# Designing an antibody against a Pseudomonas phosphopantetheine-binding protein

The target is a phosphopantetheine-binding protein from Pseudomonas, or possibly one domain of it. The site is mostly helical, mixing hydrophobic side chains with small polar and acidic ones. The binder is a 239-residue antibody Fv.

Target sequence: MQELNGGTQDTYERFLAVLQSFNQQGSQLLPDTYLTAIGIDSLTTISLLVELEVQLGIVIADEQLSADMFDTVQTLWNAIERQVL

Starting binder: VH: QVQLVQSGAEVKKPGSSVKVSCKASGGRFSIYQWGWVRQAPGQGLEWVGSVLPLFDLENYARKFQGRVTITADKSSNIAYMELTSLRFEDTAVYYCARYINYGILTPGELSEDSMEVWGQGTTVTVSS VL: QSALTQPPSASGSPGQSVTISCTGTYNDVGELEYVSWYQQHAGKVPKLMIFEDSKRASGVPDRFSGSKSGNTASLTVSGLQAEDEADYYCSSFDISDFRIVFGGGTKLTVL

Binder residues are labelled VH or VL and numbered sequentially along each chain; residues without a chain label belong to the target. All structures here are computed, so every effect on binding is a prediction rather than a measurement.

At the start, CDR-H1 meets E53, I60, D62 and I46. CDR-H2 covers S42, T45, I46 and the stretch around L65 and F70, while CDR-H3 reaches L43, I46, S47 and Q24. Each design is compared with its parent, the best design so far.

## VH L52K + G108S

VH L52, in CDR-H2, grazes L43, while VH G108 in CDR-H3 has no lasting contact. If the binder takes on both substitutions, its engagement will likely be severely impaired, so the parent stays.

The variant cannot be placed reliably on the target. A charged lysine beside hydrophobic L43 is a plausible cause, though losing the glycine could also matter.

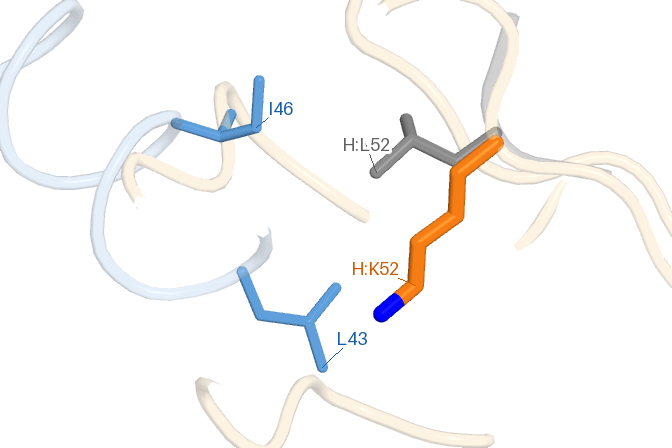
VH L52K, overlaid on the parent's pose, with the old side chain gray, the new one orange and target L43 and I46 blue. Each close-up shows one of several predicted models, with close polar atoms joined by dashes; some don't hold up in repeat predictions, and the text doesn't count them.

## VH L105V + G108P

Both positions are in CDR-H3, where VH L105 rests against S47 and VH G108 is clear of the target. Following these substitutions, the target is predicted to be bound about as well as before, and neither is kept.

The shorter valine only brushes S47, and the proline forms no stable contact. The leucine's packing appears dispensable, and VH 108 seems not to require glycine.

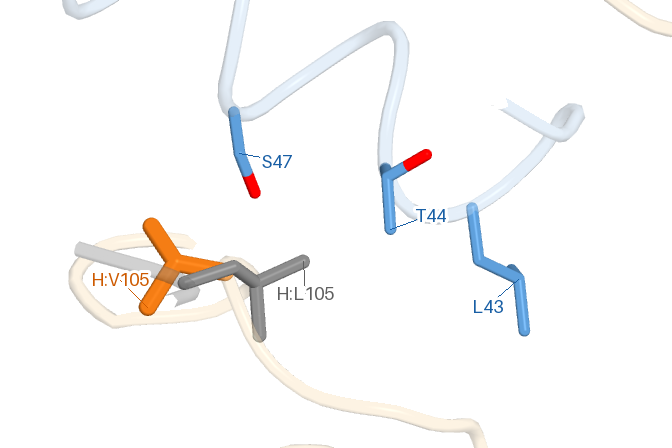
VH L105V with target L43, T44 and S47.

## VH L52T + S111G

VH L52 lightly touches L43, and VH S111 in CDR-H3 has no regular partner. According to the structural model, this pair decreases binding, so it is dropped.

The binding pose becomes uncertain. Threonine offers less hydrophobic surface than leucine, and glycine may loosen the loop. Both designs that replace VH L52 lose ground, which hints that leucine suits the spot, but neither changes it alone.

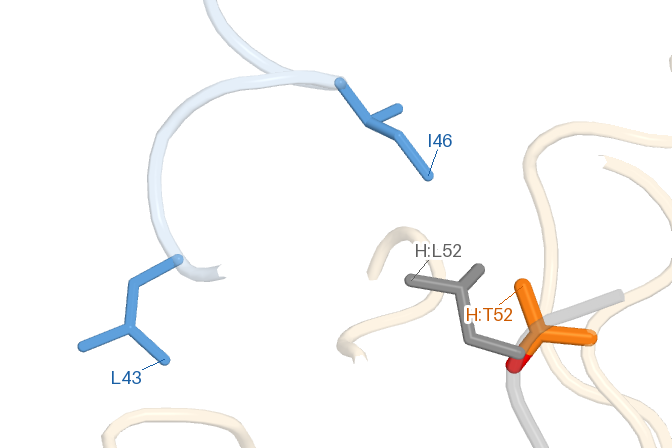
VH L52T with target L43 and I46.

## VH R28E

VH R28, in CDR-H1, forms a salt bridge with E53 and a hydrogen bond to the I60 backbone. With glutamate here, engagement will likely be greatly impaired, and the arginine stays.

No dependable pose emerges. Glutamate cannot donate that hydrogen bond, and it would probably be repelled by the acidic E53 and D62.

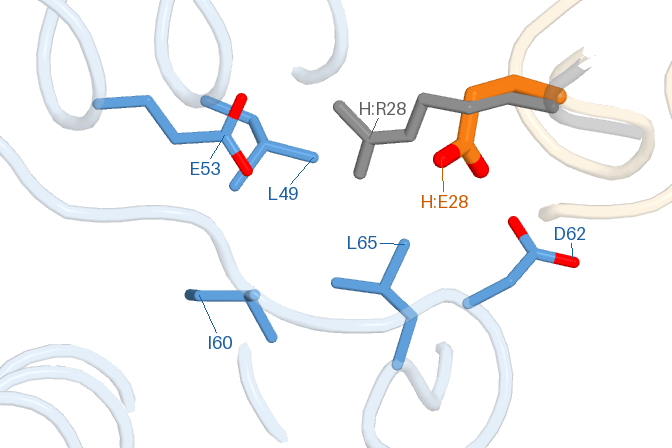
VH R28E, overlaid on the parent's pose, with target L49, E53, I60, D62 and L65.

## VH S30K

VH S30, in CDR-H1, hydrogen bonds to D62 through both its backbone and its side chain. Following S30K, the target is expected to be bound better, and this design becomes the parent.

Lysine keeps the backbone bond, adds hydrogen bonds to the backbones of D62 and L65, and lies against both residues. VH L52 also settles onto I46. The gain probably comes from reach: a long hydrocarbon stem can pack while its amine finds backbone carbonyls.

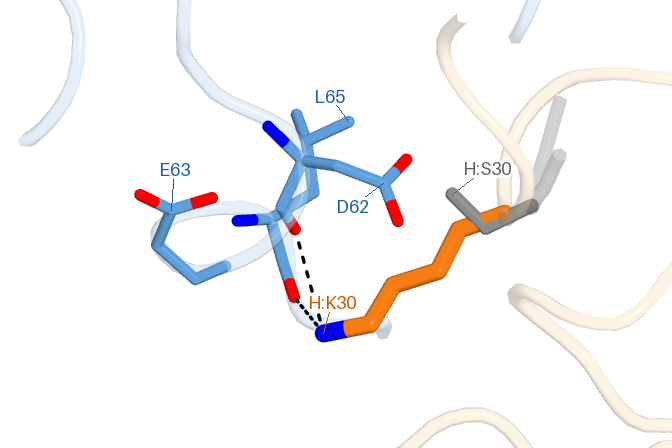
VH S30K with target D62, E63 and L65.

## VH R28N

In the new parent, VH R28 holds E53 and the I60 backbone and also leans on D62. According to the model, R28N sharply decreases binding, so the parent is unchanged.

The complex has no well-defined arrangement. Asparagine is neutral, so repulsion cannot be the whole story at this position. It more likely lacks the length and positive charge to span E53 and I60.

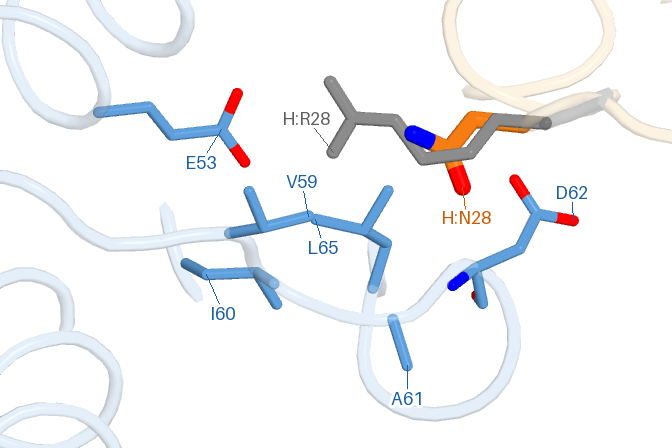
VH R28N, overlaid on the parent's pose, with target E53, V59, I60, A61, D62 and L65.

## VH L57E + G103V

VH L57 in CDR-H2 skims S42, and VH G103 in CDR-H3 skims S47 and V50. If the binder takes on this pair, its engagement will likely be greatly enhanced. Both join VH S30K in the new parent.

The glutamate hydrogen bonds to S42, the valine makes only light contact with S47, and VH Q33 now packs against L43. A carboxylate is a natural partner for a serine hydroxyl, while valine may stiffen CDR-H3. Because they arrive together, neither can take the credit alone.

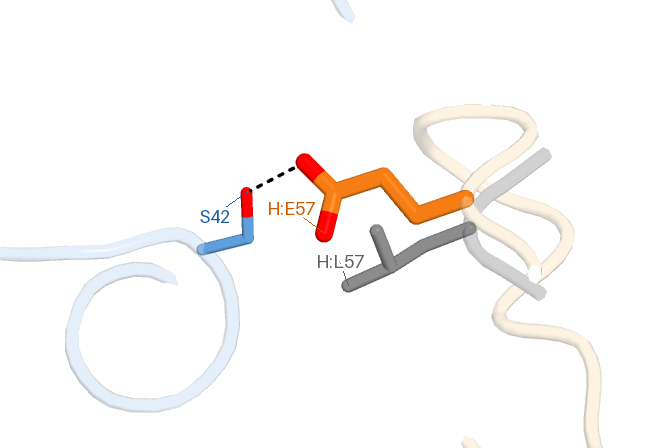
VH L57E with target S42.

## VH R28M + L54F

VH R28 contacts E53, I60 and D62, while VH L54 in CDR-H2 nestles against L65, S66 and F70. Following these substitutions, the target is predicted to be bound far worse, and both are discarded.

The model cannot settle on a pose. Methionine has length but cannot form a salt bridge, and phenylalanine may crowd the leucine's site. This design cannot separate the two effects.

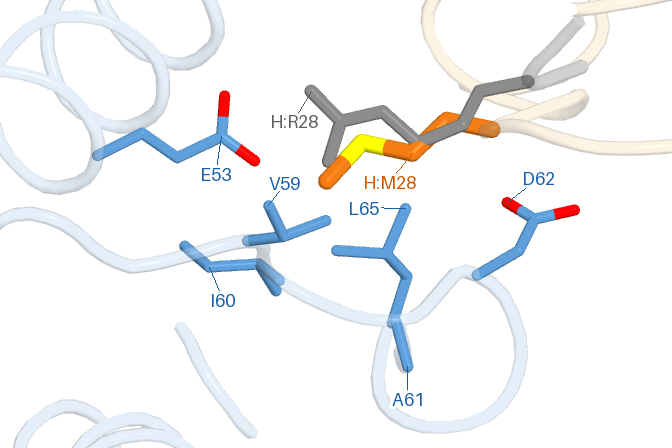
VH R28M with target E53, V59, I60, A61, D62 and L65.

## VH S111K

VH S111 has no consistent contact with the target. According to the model, lysine here leaves binding essentially unaffected, so the parent stays.

The longer side chain just reaches D41 and L43. Approaching an aspartate seems to offer little when no salt bridge forms.

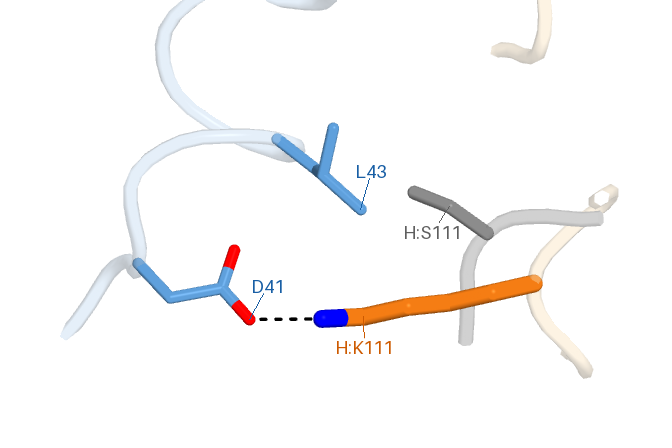
VH S111K with target D41 and L43.

## VL V29G

VL V29, in CDR-L1, lies outside the interface. With glycine in its place, engagement will likely be preserved, and the substitution is not carried forward.

The glycine is equally out of contact, which probably explains why removing the side chain matters so little.

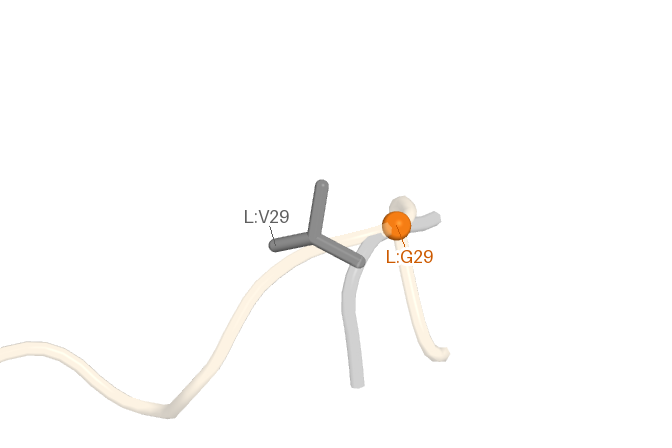
VL V29G, with the parent overlaid on the new pose and no target residue close enough to draw.

## VH D113L + VL R99A

Neither VH D113 in CDR-H3 nor VL R99 in CDR-L3 holds on to the target. Following both substitutions, the target should be bound about as well as by the parent, which remains in place.

The replacements stay off the interface, although VH V103 gains a backbone hydrogen bond to S47. The two charges seem unnecessary for recognizing this site.

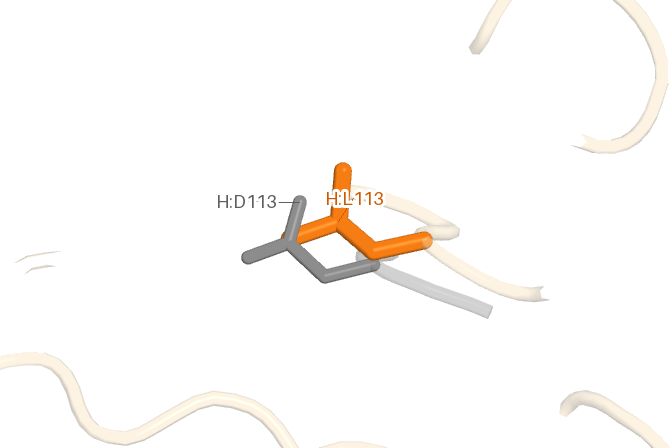
VH D113L, with no target residue close enough to draw.

## VH I31M

VH I31, in CDR-H1, sits in loose contact with I46, L49, D62 and L65. According to the model, methionine here decreases binding, and isoleucine is retained.

Methionine packs more closely against L49 and L65, but VH F55 loses its contact with I46. The longer side chain may shift the fit, improving its own packing at a neighbor's expense.

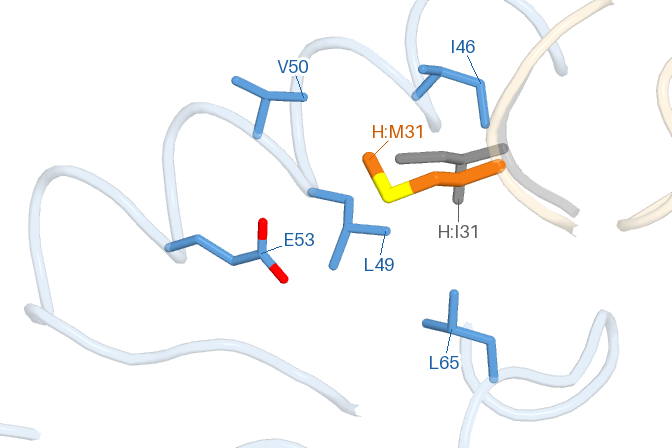
VH I31M with target I46, L49, V50, E53 and L65.

## VH L54F

VH L54 fits against L65, S66 and F70, and here it changes alone. If the binder takes on phenylalanine, its engagement will likely be strongly impaired, so leucine stays.

The ring keeps those contacts and adds I46 and A67. Elsewhere, VH R28 trades packing on D62 for a salt bridge, VH K30 loses its packing against L65, and VH Q33 leaves L43. The extra bulk seems to push the surrounding interface out of place. This substitution could also account for the loss with VH R28M + L54F.

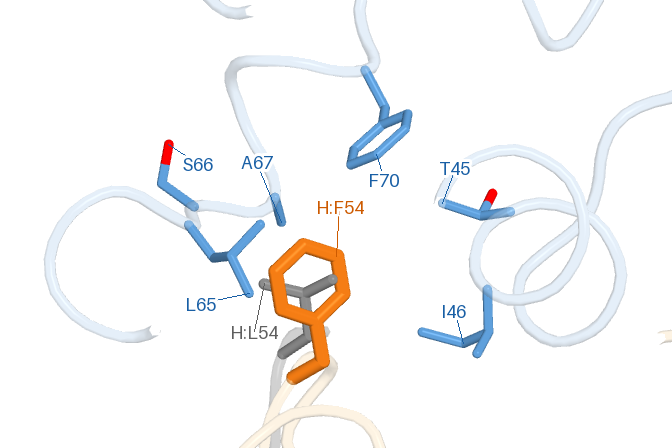
VH L54F with target T45, I46, L65, S66, A67 and F70.

## VH E58P + VL F98R

VH E58 in CDR-H2 and VL F98 in CDR-L3 both lack a steady partner on the target. Following this pair, predicted binding is about level with the parent's, and neither is adopted.

The proline remains out of contact. The arginine forms a salt bridge with D41 and packs against L43, while VH L52 picks up S42. These contacts do not explain the flat result, though a salt bridge at the rim may barely repay the water it displaces.

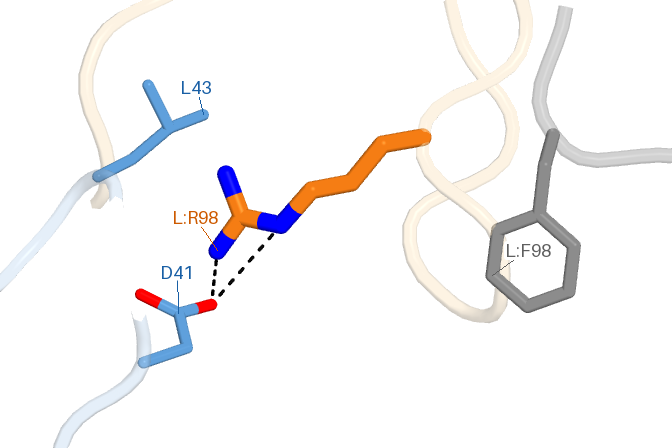
VL F98R with target D41 and L43.

## VH R28K + L105M

VH R28 engages E53, I60 and D62, and VH L105 now just grazes E51. According to the model, this pair greatly decreases binding, so the parent stands.

Lysine reproduces the arginine's contacts, and methionine adds packing against F22 and E51, so the contacts give no clear reason for the drop. Arginine's broad, flat tip may hold the site better than an amine, or methionine may displace CDR-H3.

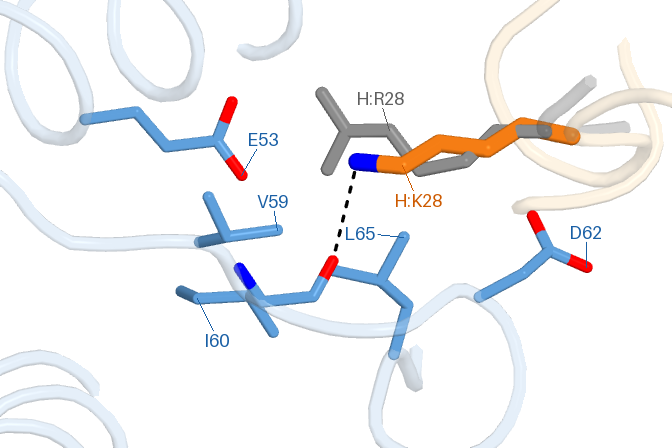
VH R28K with target E53, V59, I60, D62 and L65.

## VH I104Y + VL F98R

VH I104, in CDR-H3, hydrogen bonds through its backbone to S47, while VL F98 makes no regular contact. With both replaced, engagement will likely be preserved, and the parent is kept.

Neither new residue has a stable contact. The bond from VH 104 to S47 appears expendable, and the arginine's earlier salt bridge with D41 does not recur, suggesting a marginal interaction.

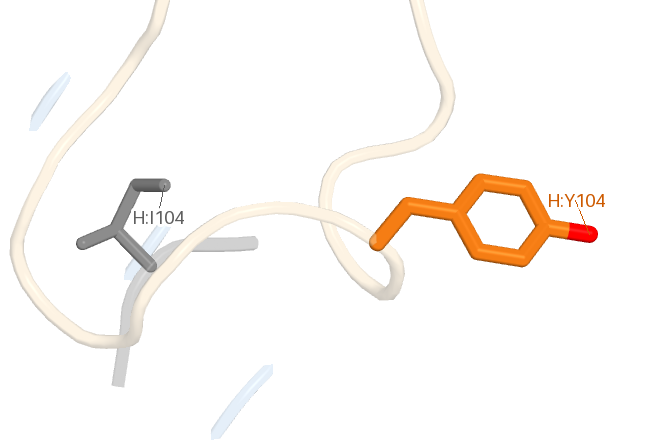
VH I104Y, with the parent overlaid on the new pose and no target residue close enough to draw.

## VH L54Y

VH L54 occupies the patch formed by L65, S66 and F70. Following L54Y, the target is expected to be bound far worse, so the substitution is set aside.

No convincing pose is found. Like phenylalanine, tyrosine is probably too large here, and its hydroxyl may be hard to satisfy.

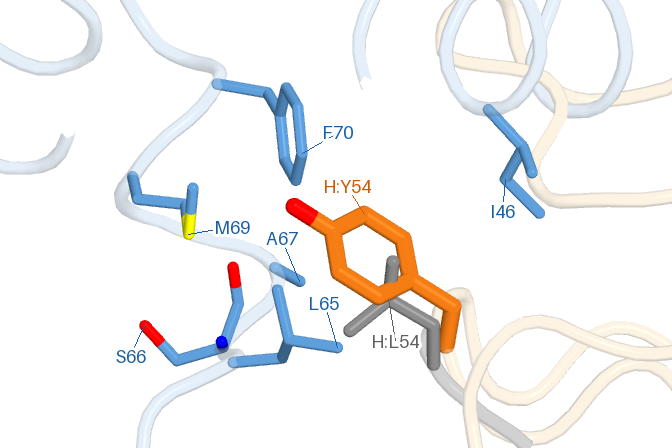
VH L54Y, overlaid on the parent's pose, with target I46, L65, S66, A67, M69 and F70.

## The best design

The best design carries VH S30K + L57E + G103V. It is predicted to bind far better than the starting antibody, through a confidently modelled interface formed by VH.

Final binder: VH: QVQLVQSGAEVKKPGSSVKVSCKASGGRFKIYQWGWVRQAPGQGLEWVGSVLPLFDEENYARKFQGRVTITADKSSNIAYMELTSLRFEDTAVYYCARYINYVILTPGELSEDSMEVWGQGTTVTVSS VL: QSALTQPPSASGSPGQSVTISCTGTYNDVGELEYVSWYQQHAGKVPKLMIFEDSKRASGVPDRFSGSKSGNTASLTVSGLQAEDEADYYCSSFDISDFRIVFGGGTKLTVL

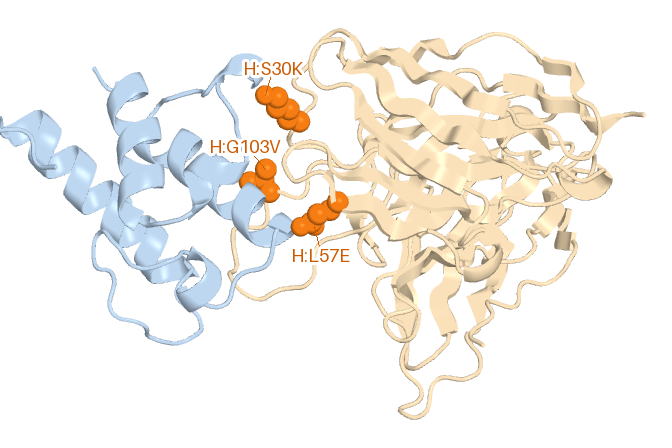
The final complex, with the target pale blue, the binder pale orange and side chains that differ from the start shown as orange spheres.

## What this target wants

Along the acidic edge, the predictions favor long, positive side chains: arginine at VH 28 for E53 and the I60 backbone, and lysine at VH 30 for the backbones of D62 and L65. Glutamate and asparagine fare badly at VH 28, and even lysine is unproven.

In the hydrophobic center, they favor fit over bulk. Keep leucine at VH 54 against L65, S66 and F70, and avoid aromatic rings there. Isoleucine beats methionine at VH 31, and VH L52 seems best left alone. VH F55, never varied, spans S42, T45, I46, A67 and F70.

Near S42 and S47, they favor VH E57 together with VH V103. The glutamate bonds to S42, while the backbones of VH Y102 and I104 meet S47. The tested VL positions and VH 111 and 113 tolerate change without predicted gain. Above all, the predictions argue against adding contacts that disturb those already in place.